# Editing a minibinder against a bacterial PhoU domain-containing protein

The target is a PhoU domain-containing protein from bacteria.

Target sequence: MVVLRKSIEDLHRDLVVSCTLVESMVSDAVRAVSGASGFFEDLNLQGEILHQRESSLEKQCLELLTLHQPVAGDLRRIAAVLKVARELKNISRLAVDIAQFASYFSSSTCASLVGQLESMGYLAARSISDSIEAYIREDILLMQTVFETRTTVAEQLIDVMQLLQEVVREQKQAVTEAVYLLECARSLAALTDHSSEVAAHVYYLKHGEILPRKRRAA

Starting minibinder: SPGADIFERIVRKLQDLARKAGFSRDYQRWLDDVLRELERARRRGDYRDVRRFLERSRRDVRRDQRDPDMRRFLLALIDALIYLVDKA

Predicted complex (target, then binder):
Amino acid sequence: MVVLRKSIEDLHRDLVVSCTLVESMVSDAVRAVSGASGFFEDLNLQGEILHQRESSLEKQCLELLTLHQPVAGDLRRIAAVLKVARELKNISRLAVDIAQFASYFSSSTCASLVGQLESMGYLAARSISDSIEAYIREDILLMQTVFETRTTVAEQLIDVMQLLQEVVREQKQAVTEAVYLLECARSLAALTDHSSEVAAHVYYLKHGEILPRKRRAA
Amino acid sequence: SPGADIFERIVRKLQDLARKAGFSRDYQRWLDDVLRELERARRRGDYRDVRRFLERSRRDVRRDQRDPDMRRFLLALIDALIYLVDKA
Repeated sequence: MVVLRKSIEDLHRDLVVSCTLVESMVSDAVRAVSGASGFFEDLNLQGEILHQRESSLEKQCLELLTLHQPVAGDLRRIAAVLKVARELKNISRLAVDIAQFASYFSSSTCASLVGQLESMGYLAARSISDSIEAYIREDILLMQTVFETRTTVAEQLIDVMQLLQEVVREQKQAVTEAVYLLECARSLAALTDHSSEVAAHVYYLKHGEILPRKRRAA
Repeated sequence: SPGADIFERIVRKLQDLARKAGFSRDYQRWLDDVLRELERARRRGDYRDVRRFLERSRRDVRRDQRDPDMRRFLLALIDALIYLVDKA
């Protein structure tokens, strides 16, 4: 009991380190959307670190489950660490992808598309921070905010797809850049899906059941 | 479902803009086909056939679309639509 409780606390502490790294990675990726450069190699290294950290946390979670046969609440806490660590790895990979896609376009070619991406990027970065805070504080209201942001960003993807269609109509040299803009937008939307999964674990921790996705949108 | 409503709204907006901008009949017909597949999926409550249709479209574009710019656009568009239908 005491040994298990300390081990769970160590897992959470280690998970918070991964959360901090992911927030930094997403912040850098969003800055890349606005034209900032010079950190892509650092993002790749950080992504590899997150991949290794997820594997380490998974191993530790499975060892505790095997060794201790935890009861209800402790089982849910270990299961949540395992699942949130996986989400953080997925978020880190998307951050690297976003920065890579952003390296292929400039605001001078598709200014209205870049503006939409900047708005999506701001909301995605906020969504990641809010989801981590909601998870750490077990904050149901902040969890709901994360779900609302996901809906807003999905709507913004509509606008990007419409603008890309207009770029293709013009059949200018901008089509290749606009494609990378769309890939970036889709990845930003995917970030908010993963942040919603992180936040949904707040409900799981409190109620012992997974909140159905259809009940997340309001 | 809310995800299906978003998906339908996007495709209808793309369809309307494609008509106004004078995109090819093949592109417009493909958008019509996507909507038709969505209507079937709504009736059955199963969106896997929409995803399969989009995946088939992606393979067809890779094989058959000769304009490199249009190919890149269609592949990116299809991947975004697959992303959205997976949320339905």

All structures here are computed, and every statement about binding is a prediction drawn from them, not a measurement.

## Step 1: valine in place of Leu77

Leu77, on the binder's fourth helix, only grazes target Met161 and Leu182. With valine there, the design is predicted to bind worse, and the starting design remains the current lead. Val77 grazes the same residues, so the contacts do not explain the loss. Its shorter, β-branched side chain may suit the helix less well.

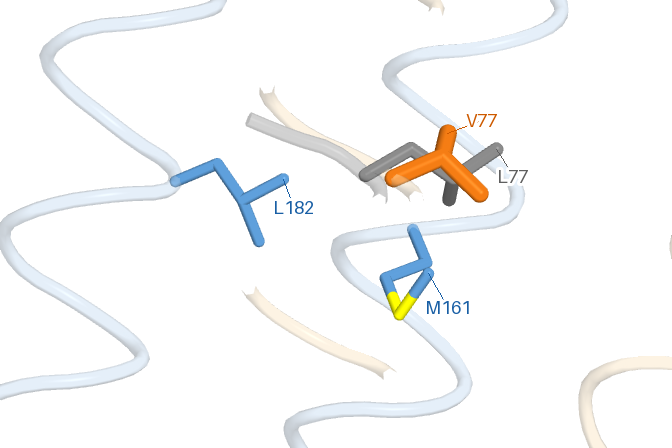
Valine in place of Leu77 near target Met161 and Leu182, with the old side chain gray, the new one orange and target residues blue. Throughout, dashed lines are the polar contacts of just the one model drawn; the description keeps to bonds found in a majority of the models.

## Step 2: valine in place of Ala76

The neighboring binder residue, Ala76, rests against target Val179. Predicted affinity falls sharply with valine, and the edit is dropped. The model no longer places the binder reliably, so no new contacts can be read. Binder and target may sit too close here to admit a branched side chain.

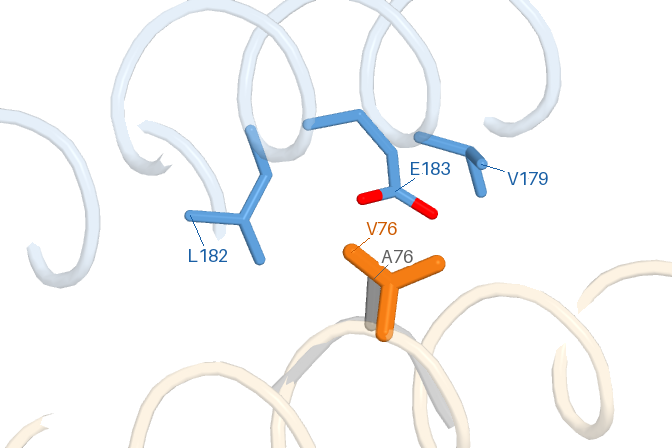
Valine in place of Ala76, with target Val179, Leu182 and Glu183.

## Step 3: leucine in place of Ala21

Ala21 ends the binder's first helix and touches target Arg169. Leucine is expected to help greatly, and this design becomes the current lead. Leu21 lies against target Glu166 as well as Arg169, with a backbone hydrogen bond to the arginine. Both partners are charged, but their side chains have nonpolar stems, which leucine probably covers better than alanine can.

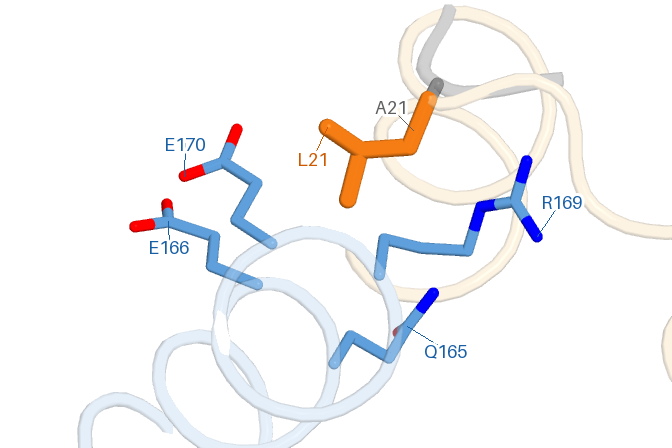
Leucine in place of Ala21, with target Gln165, Glu166, Arg169 and Glu170.

## Step 4: alanine in place of Val50

Val50, on the binder's third helix, has no lasting contact with the target. The edit is predicted to be very damaging and is not kept. Ala50 also stays clear of the target, while binder Leu14 gains target Gln162 and binder Leu84 loses target Met161. The effect is presumably indirect: a smaller side chain may loosen the bundle that positions the binding helices.

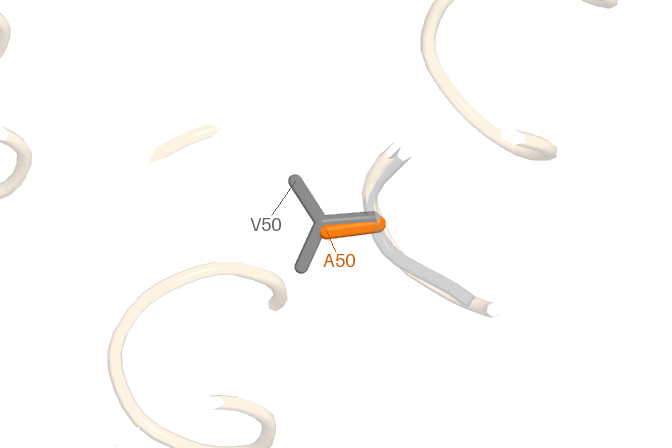
Alanine in place of Val50, with no target residue close enough to be drawn.

## Step 5: glutamate in place of Phe23

Phe23, in the loop after the binder's first helix, covers target Gln165, Val168 and Arg169. The glutamate variant is predicted to bind far worse, so phenylalanine stays. Glu23 forms a salt bridge with Arg169 but gives up the other partners. The first helix's contacts change too: binder Lys13 gains a salt bridge to target Asp159, while binder Leu14 loses its backbone hydrogen bond to Gln165. Exposed charge pairs apparently cannot replace nonpolar cover over this patch.

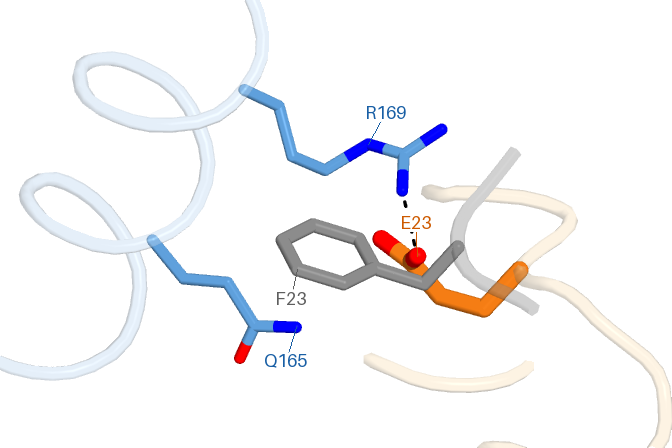
Glutamate in place of Phe23, with target Gln165 and Arg169 and the earlier binder overlaid on the new pose.

## Step 6: leucine in place of Phe73

On the binder's fourth helix, Phe73 nestles against target Leu164, Gln165 and Val168. Leucine is expected to hurt badly, and the current lead stands. No dependable bound arrangement emerges. Leucine is still hydrophobic, so the loss may reflect the missing breadth and flatness of the ring.

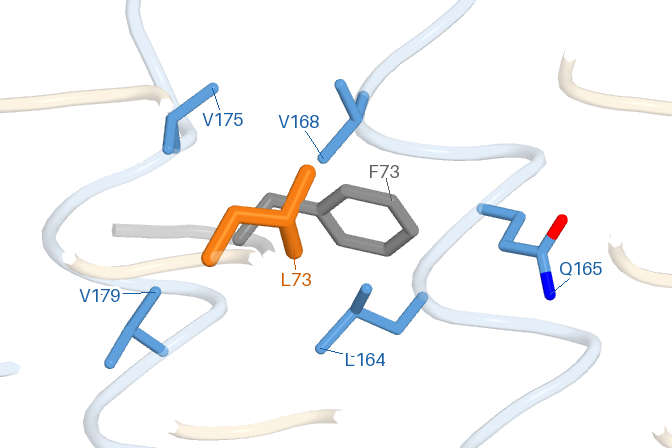
Leucine in place of Phe73, with target Leu164, Gln165, Val168, Val175 and Val179.

## Step 7: isoleucine in place of Phe73

Isoleucine now replaces the same binder ring beside target Leu164, Gln165 and Val168. Predicted affinity falls steeply, and the edit is discarded. The binder's placement is again uncertain. Moving the branch point does not restore the fit, which suggests that both side chains lack the size or shape this site needs.

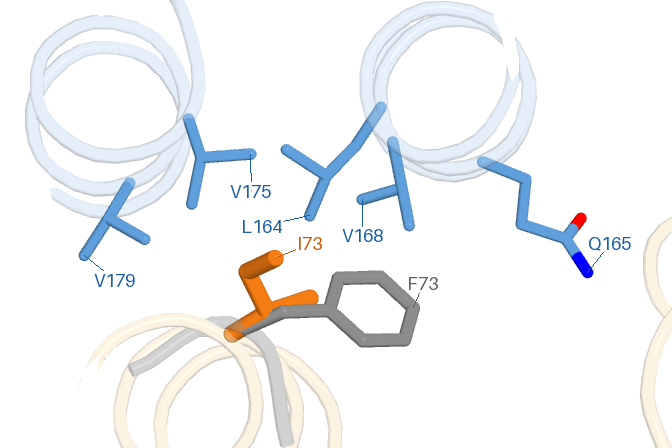
Isoleucine in place of Phe73, with target Leu164, Gln165, Val168, Val175 and Val179.

## Step 8: glutamine in place of Ile10

Ile10, on the binder's first helix, contacts target Ile158 and Met161. Glutamine is predicted to be tolerated, with little change, and the current lead keeps isoleucine. Gln10 retains Ile158 but not Met161. Among other shifts, binder Leu84 trades Met161 for Ile158, and binder Leu14 picks up target Gln162. The gains and losses may cancel, and a large hydrophobic residue seems dispensable here.

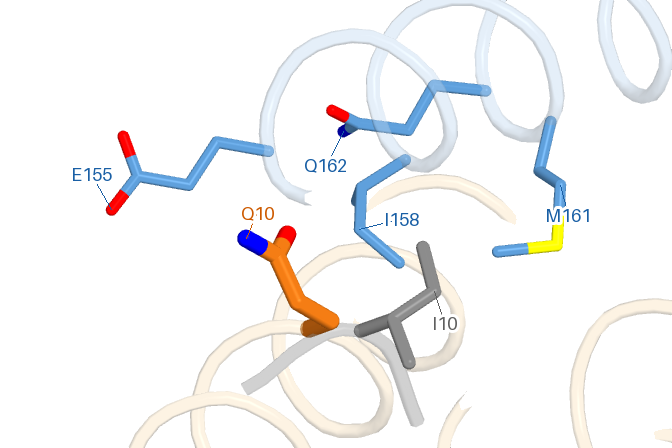
Glutamine in place of Ile10, with target Glu155, Ile158, Met161 and Gln162.

## Step 9: methionine in place of Ala80

Ala80, midway along the binder's fourth helix, touches target Met161 and Leu182. Methionine is predicted to be advantageous and joins Leu21 in the current lead. Met80 keeps both partners and extends to target Leu157 and Arg186, although binder Leu81 loses Met161 and binder Tyr83 loses Leu157. The long, flexible side chain probably fills hydrophobic space that alanine leaves open between the target's helices.

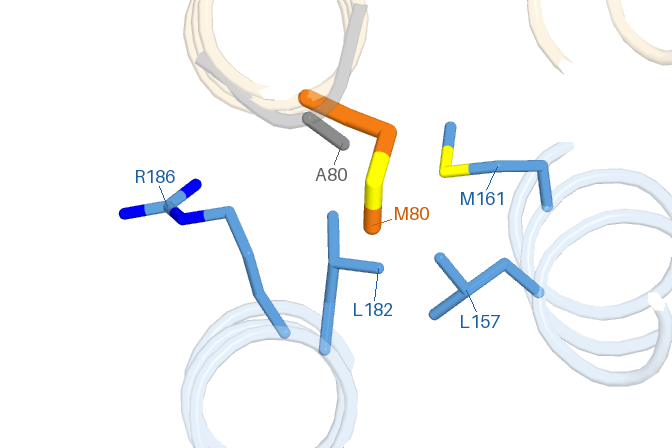
Methionine in place of Ala80, with target Leu157, Met161, Leu182 and Arg186.

## Step 10: glutamate in place of Arg72, proline in place of Ala76

Both edits lie on the binder's fourth helix, where Arg72 leans on and hydrogen-bonds to target Thr176, and Ala76 meets target Val179. Together they are expected to hurt severely, and neither is kept. The binder adopts a different pose, with Glu72 making no consistent target contact and Pro76 against target Tyr104. Proline may distort the helix, and the charge reversal may also matter, but this step cannot separate the two.

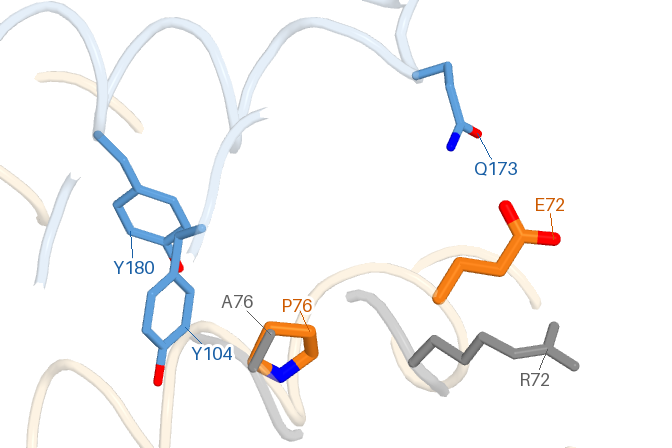
Glutamate in place of Arg72 and proline in place of Ala76, with target Tyr104, Gln173 and Tyr180 and the earlier binder overlaid on the new pose.

## Step 11: methionine in place of Phe73

In the current lead, binder Phe73 still sits against target Leu164, Gln165 and Val168. With methionine, the design is predicted to bind much worse, so the ring remains. Met73 holds Leu164 and reaches target Val179, but leaves Gln165 and Val168. Binder Phe23 also loses Val168, and binder Tyr27 loses its hydrogen bond to Gln165. Taken with leucine and isoleucine, this suggests that the ring both fits the site and steadies its neighbors.

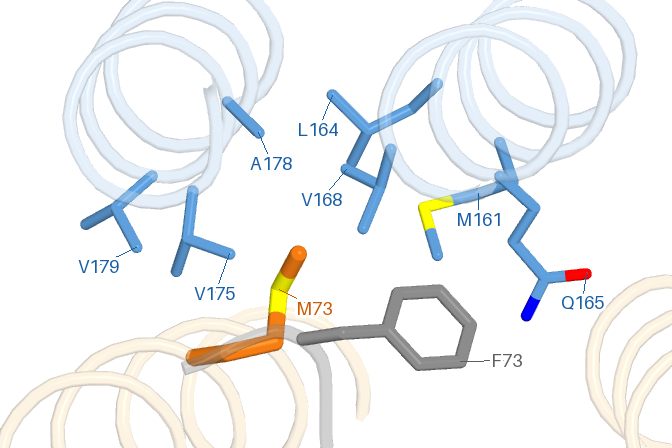
Methionine in place of Phe73, with nearby target residues including Leu164, Gln165, Val168 and Val179.

## Step 12: tyrosine in place of Asp79

Asp79, on the binder's fourth helix, lies close to the similarly charged target Glu183. Tyrosine is predicted to be highly damaging and is not carried forward. Tyr79 rests on target Arg186, but binder Ile10, Leu17 and Arg72 lose their contacts with target Leu157, Gln162 and Thr176, respectively. The bulky ring may nudge the binder out of position, outweighing any relief from charge repulsion.

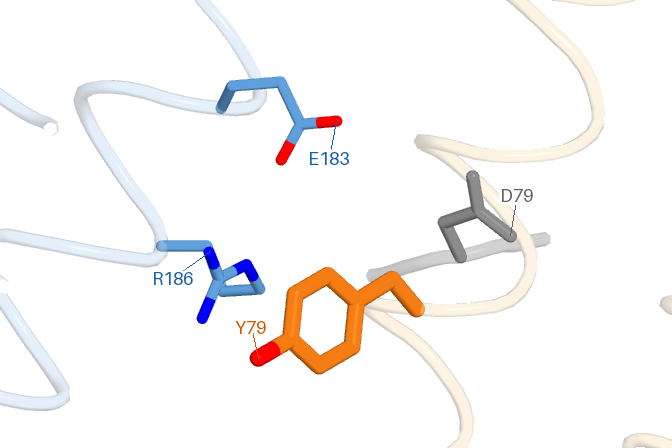
Tyrosine in place of Asp79, with target Glu183 and Arg186.

## Step 13: alanine in place of Ile10, methionine in place of Leu84

Binder Ile10 now contacts target Leu157, Ile158 and Met161, while Leu84, on the binder's fourth helix, only brushes Leu157. Predicted affinity rises, and both edits enter the current lead. Ala10 touches just Ile158, and Met84 settles against Met161. Binder Lys13 gains a backbone hydrogen bond to target Gln162, while binder Ile6 loses target Glu155 and Ile158. The smaller residue may make room for the longer one, though neither edit can be credited alone.

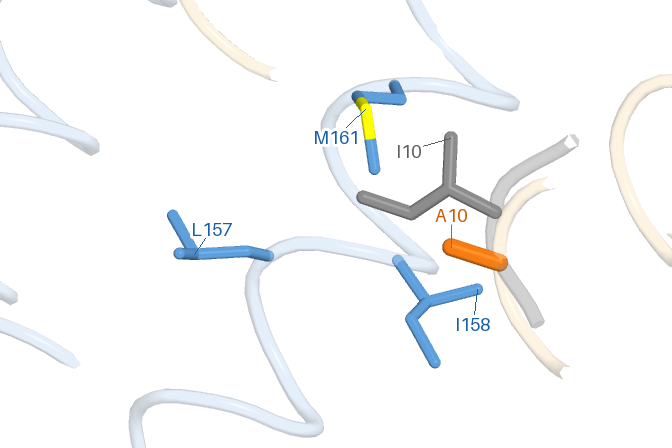
Alanine in place of Ile10, with target Leu157, Ile158 and Met161.

## Step 14: methionine in place of Ala10, threonine in place of Gly22

Binder Ala10 touches target Ile158, and Gly22, in the loop after the first helix, skims target Arg169. The pair is predicted to bind far worse, leaving the current lead unchanged. Met10 spreads across target Leu157, Ile158 and Met161, and Thr22 hydrogen-bonds to Arg169. However, binder Lys13 loses its backbone hydrogen bond to target Gln162, and binder Leu21 loses target Gln165. Met10 may crowd binder Met80 and Met84, or the loop may need glycine's backbone freedom. Either edit could be responsible.

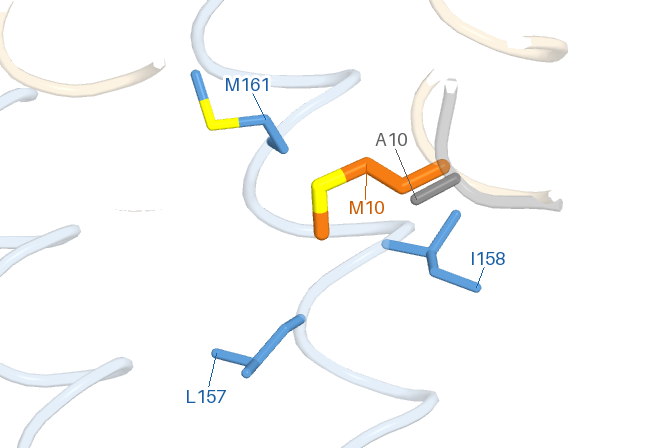
Methionine in place of Ala10, with target Leu157, Ile158 and Met161.

## Step 15: methionine in place of Phe23

The binder's loop residue Phe23 covers target Gln165, Val168 and Arg169. Predicted affinity holds about level with methionine, and the current lead retains phenylalanine. Met23 reaches the same partners. Set beside the glutamate result, this suggests that the position needs a sizable nonpolar side chain but not necessarily a ring.

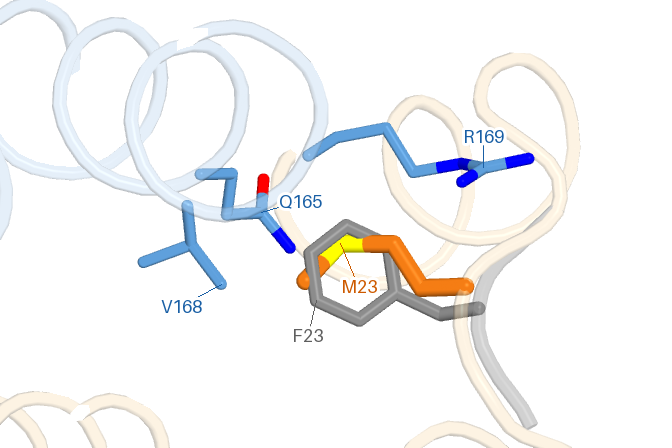
Methionine in place of Phe23, with target Gln165, Val168 and Arg169.

## The best design

The design from step 13 is the best overall, carrying Ala10, Leu21, Met80 and Met84. It is predicted to bind far better than the starting design, and its interface is modeled with confidence.

Final sequence: SPGADIFERAVRKLQDLARKLGFSRDYQRWLDDVLRELERARRRGDYRDVRRFLERSRRDVRRDQRDPDMRRFLLALIDMLIYMVDKA

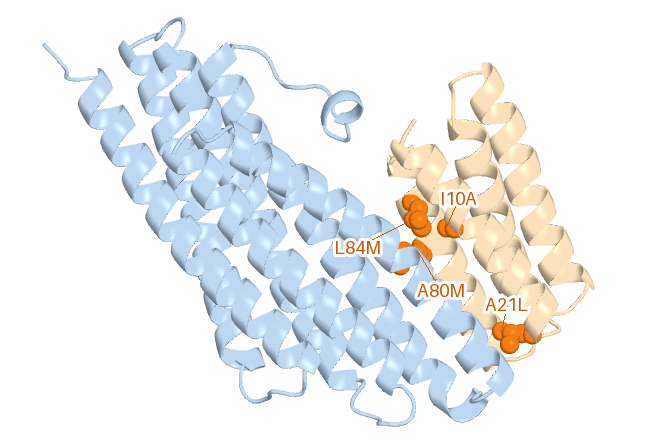
The whole final complex, with the target pale blue, the binder pale orange and the side chains that differ from the start as orange spheres.

## What this target wants from a binder

The predictions favor nonpolar cover along the target surface from Leu157 to Arg169 and across to Val179 and Leu182, supplied mainly by the binder's first and fourth helices. Binder position 73 prefers phenylalanine to every aliphatic replacement tried. Position 23 accepts phenylalanine or methionine, and position 21 favors leucine over alanine beside target Glu166 and Arg169. Around target Met161, the models favor leucine at 77, methionine at 80, and alanine at 10 paired with methionine at 84. Position 76, facing target Val179, appears to need a small residue.

Polar contacts border this core in the final model. Binder Arg9, Asp67 and Lys87 form salt bridges with target Glu155, Lys172 and Asp193, respectively, while binder Tyr27 and Tyr83 hydrogen-bond to target Gln165 and Asp193. None of these binder residues is edited, so their individual value is untested.

On the binder, the predictions argue against valine at 76 or 77, glutamate at 23, tyrosine at 79, and trimming Val50 to alanine, even though it lies away from the target. They also disfavor Glu72 with Pro76, and Met10 with Thr22. A new salt bridge or hydrogen bond is not enough to raise predicted affinity when the surrounding fit suffers.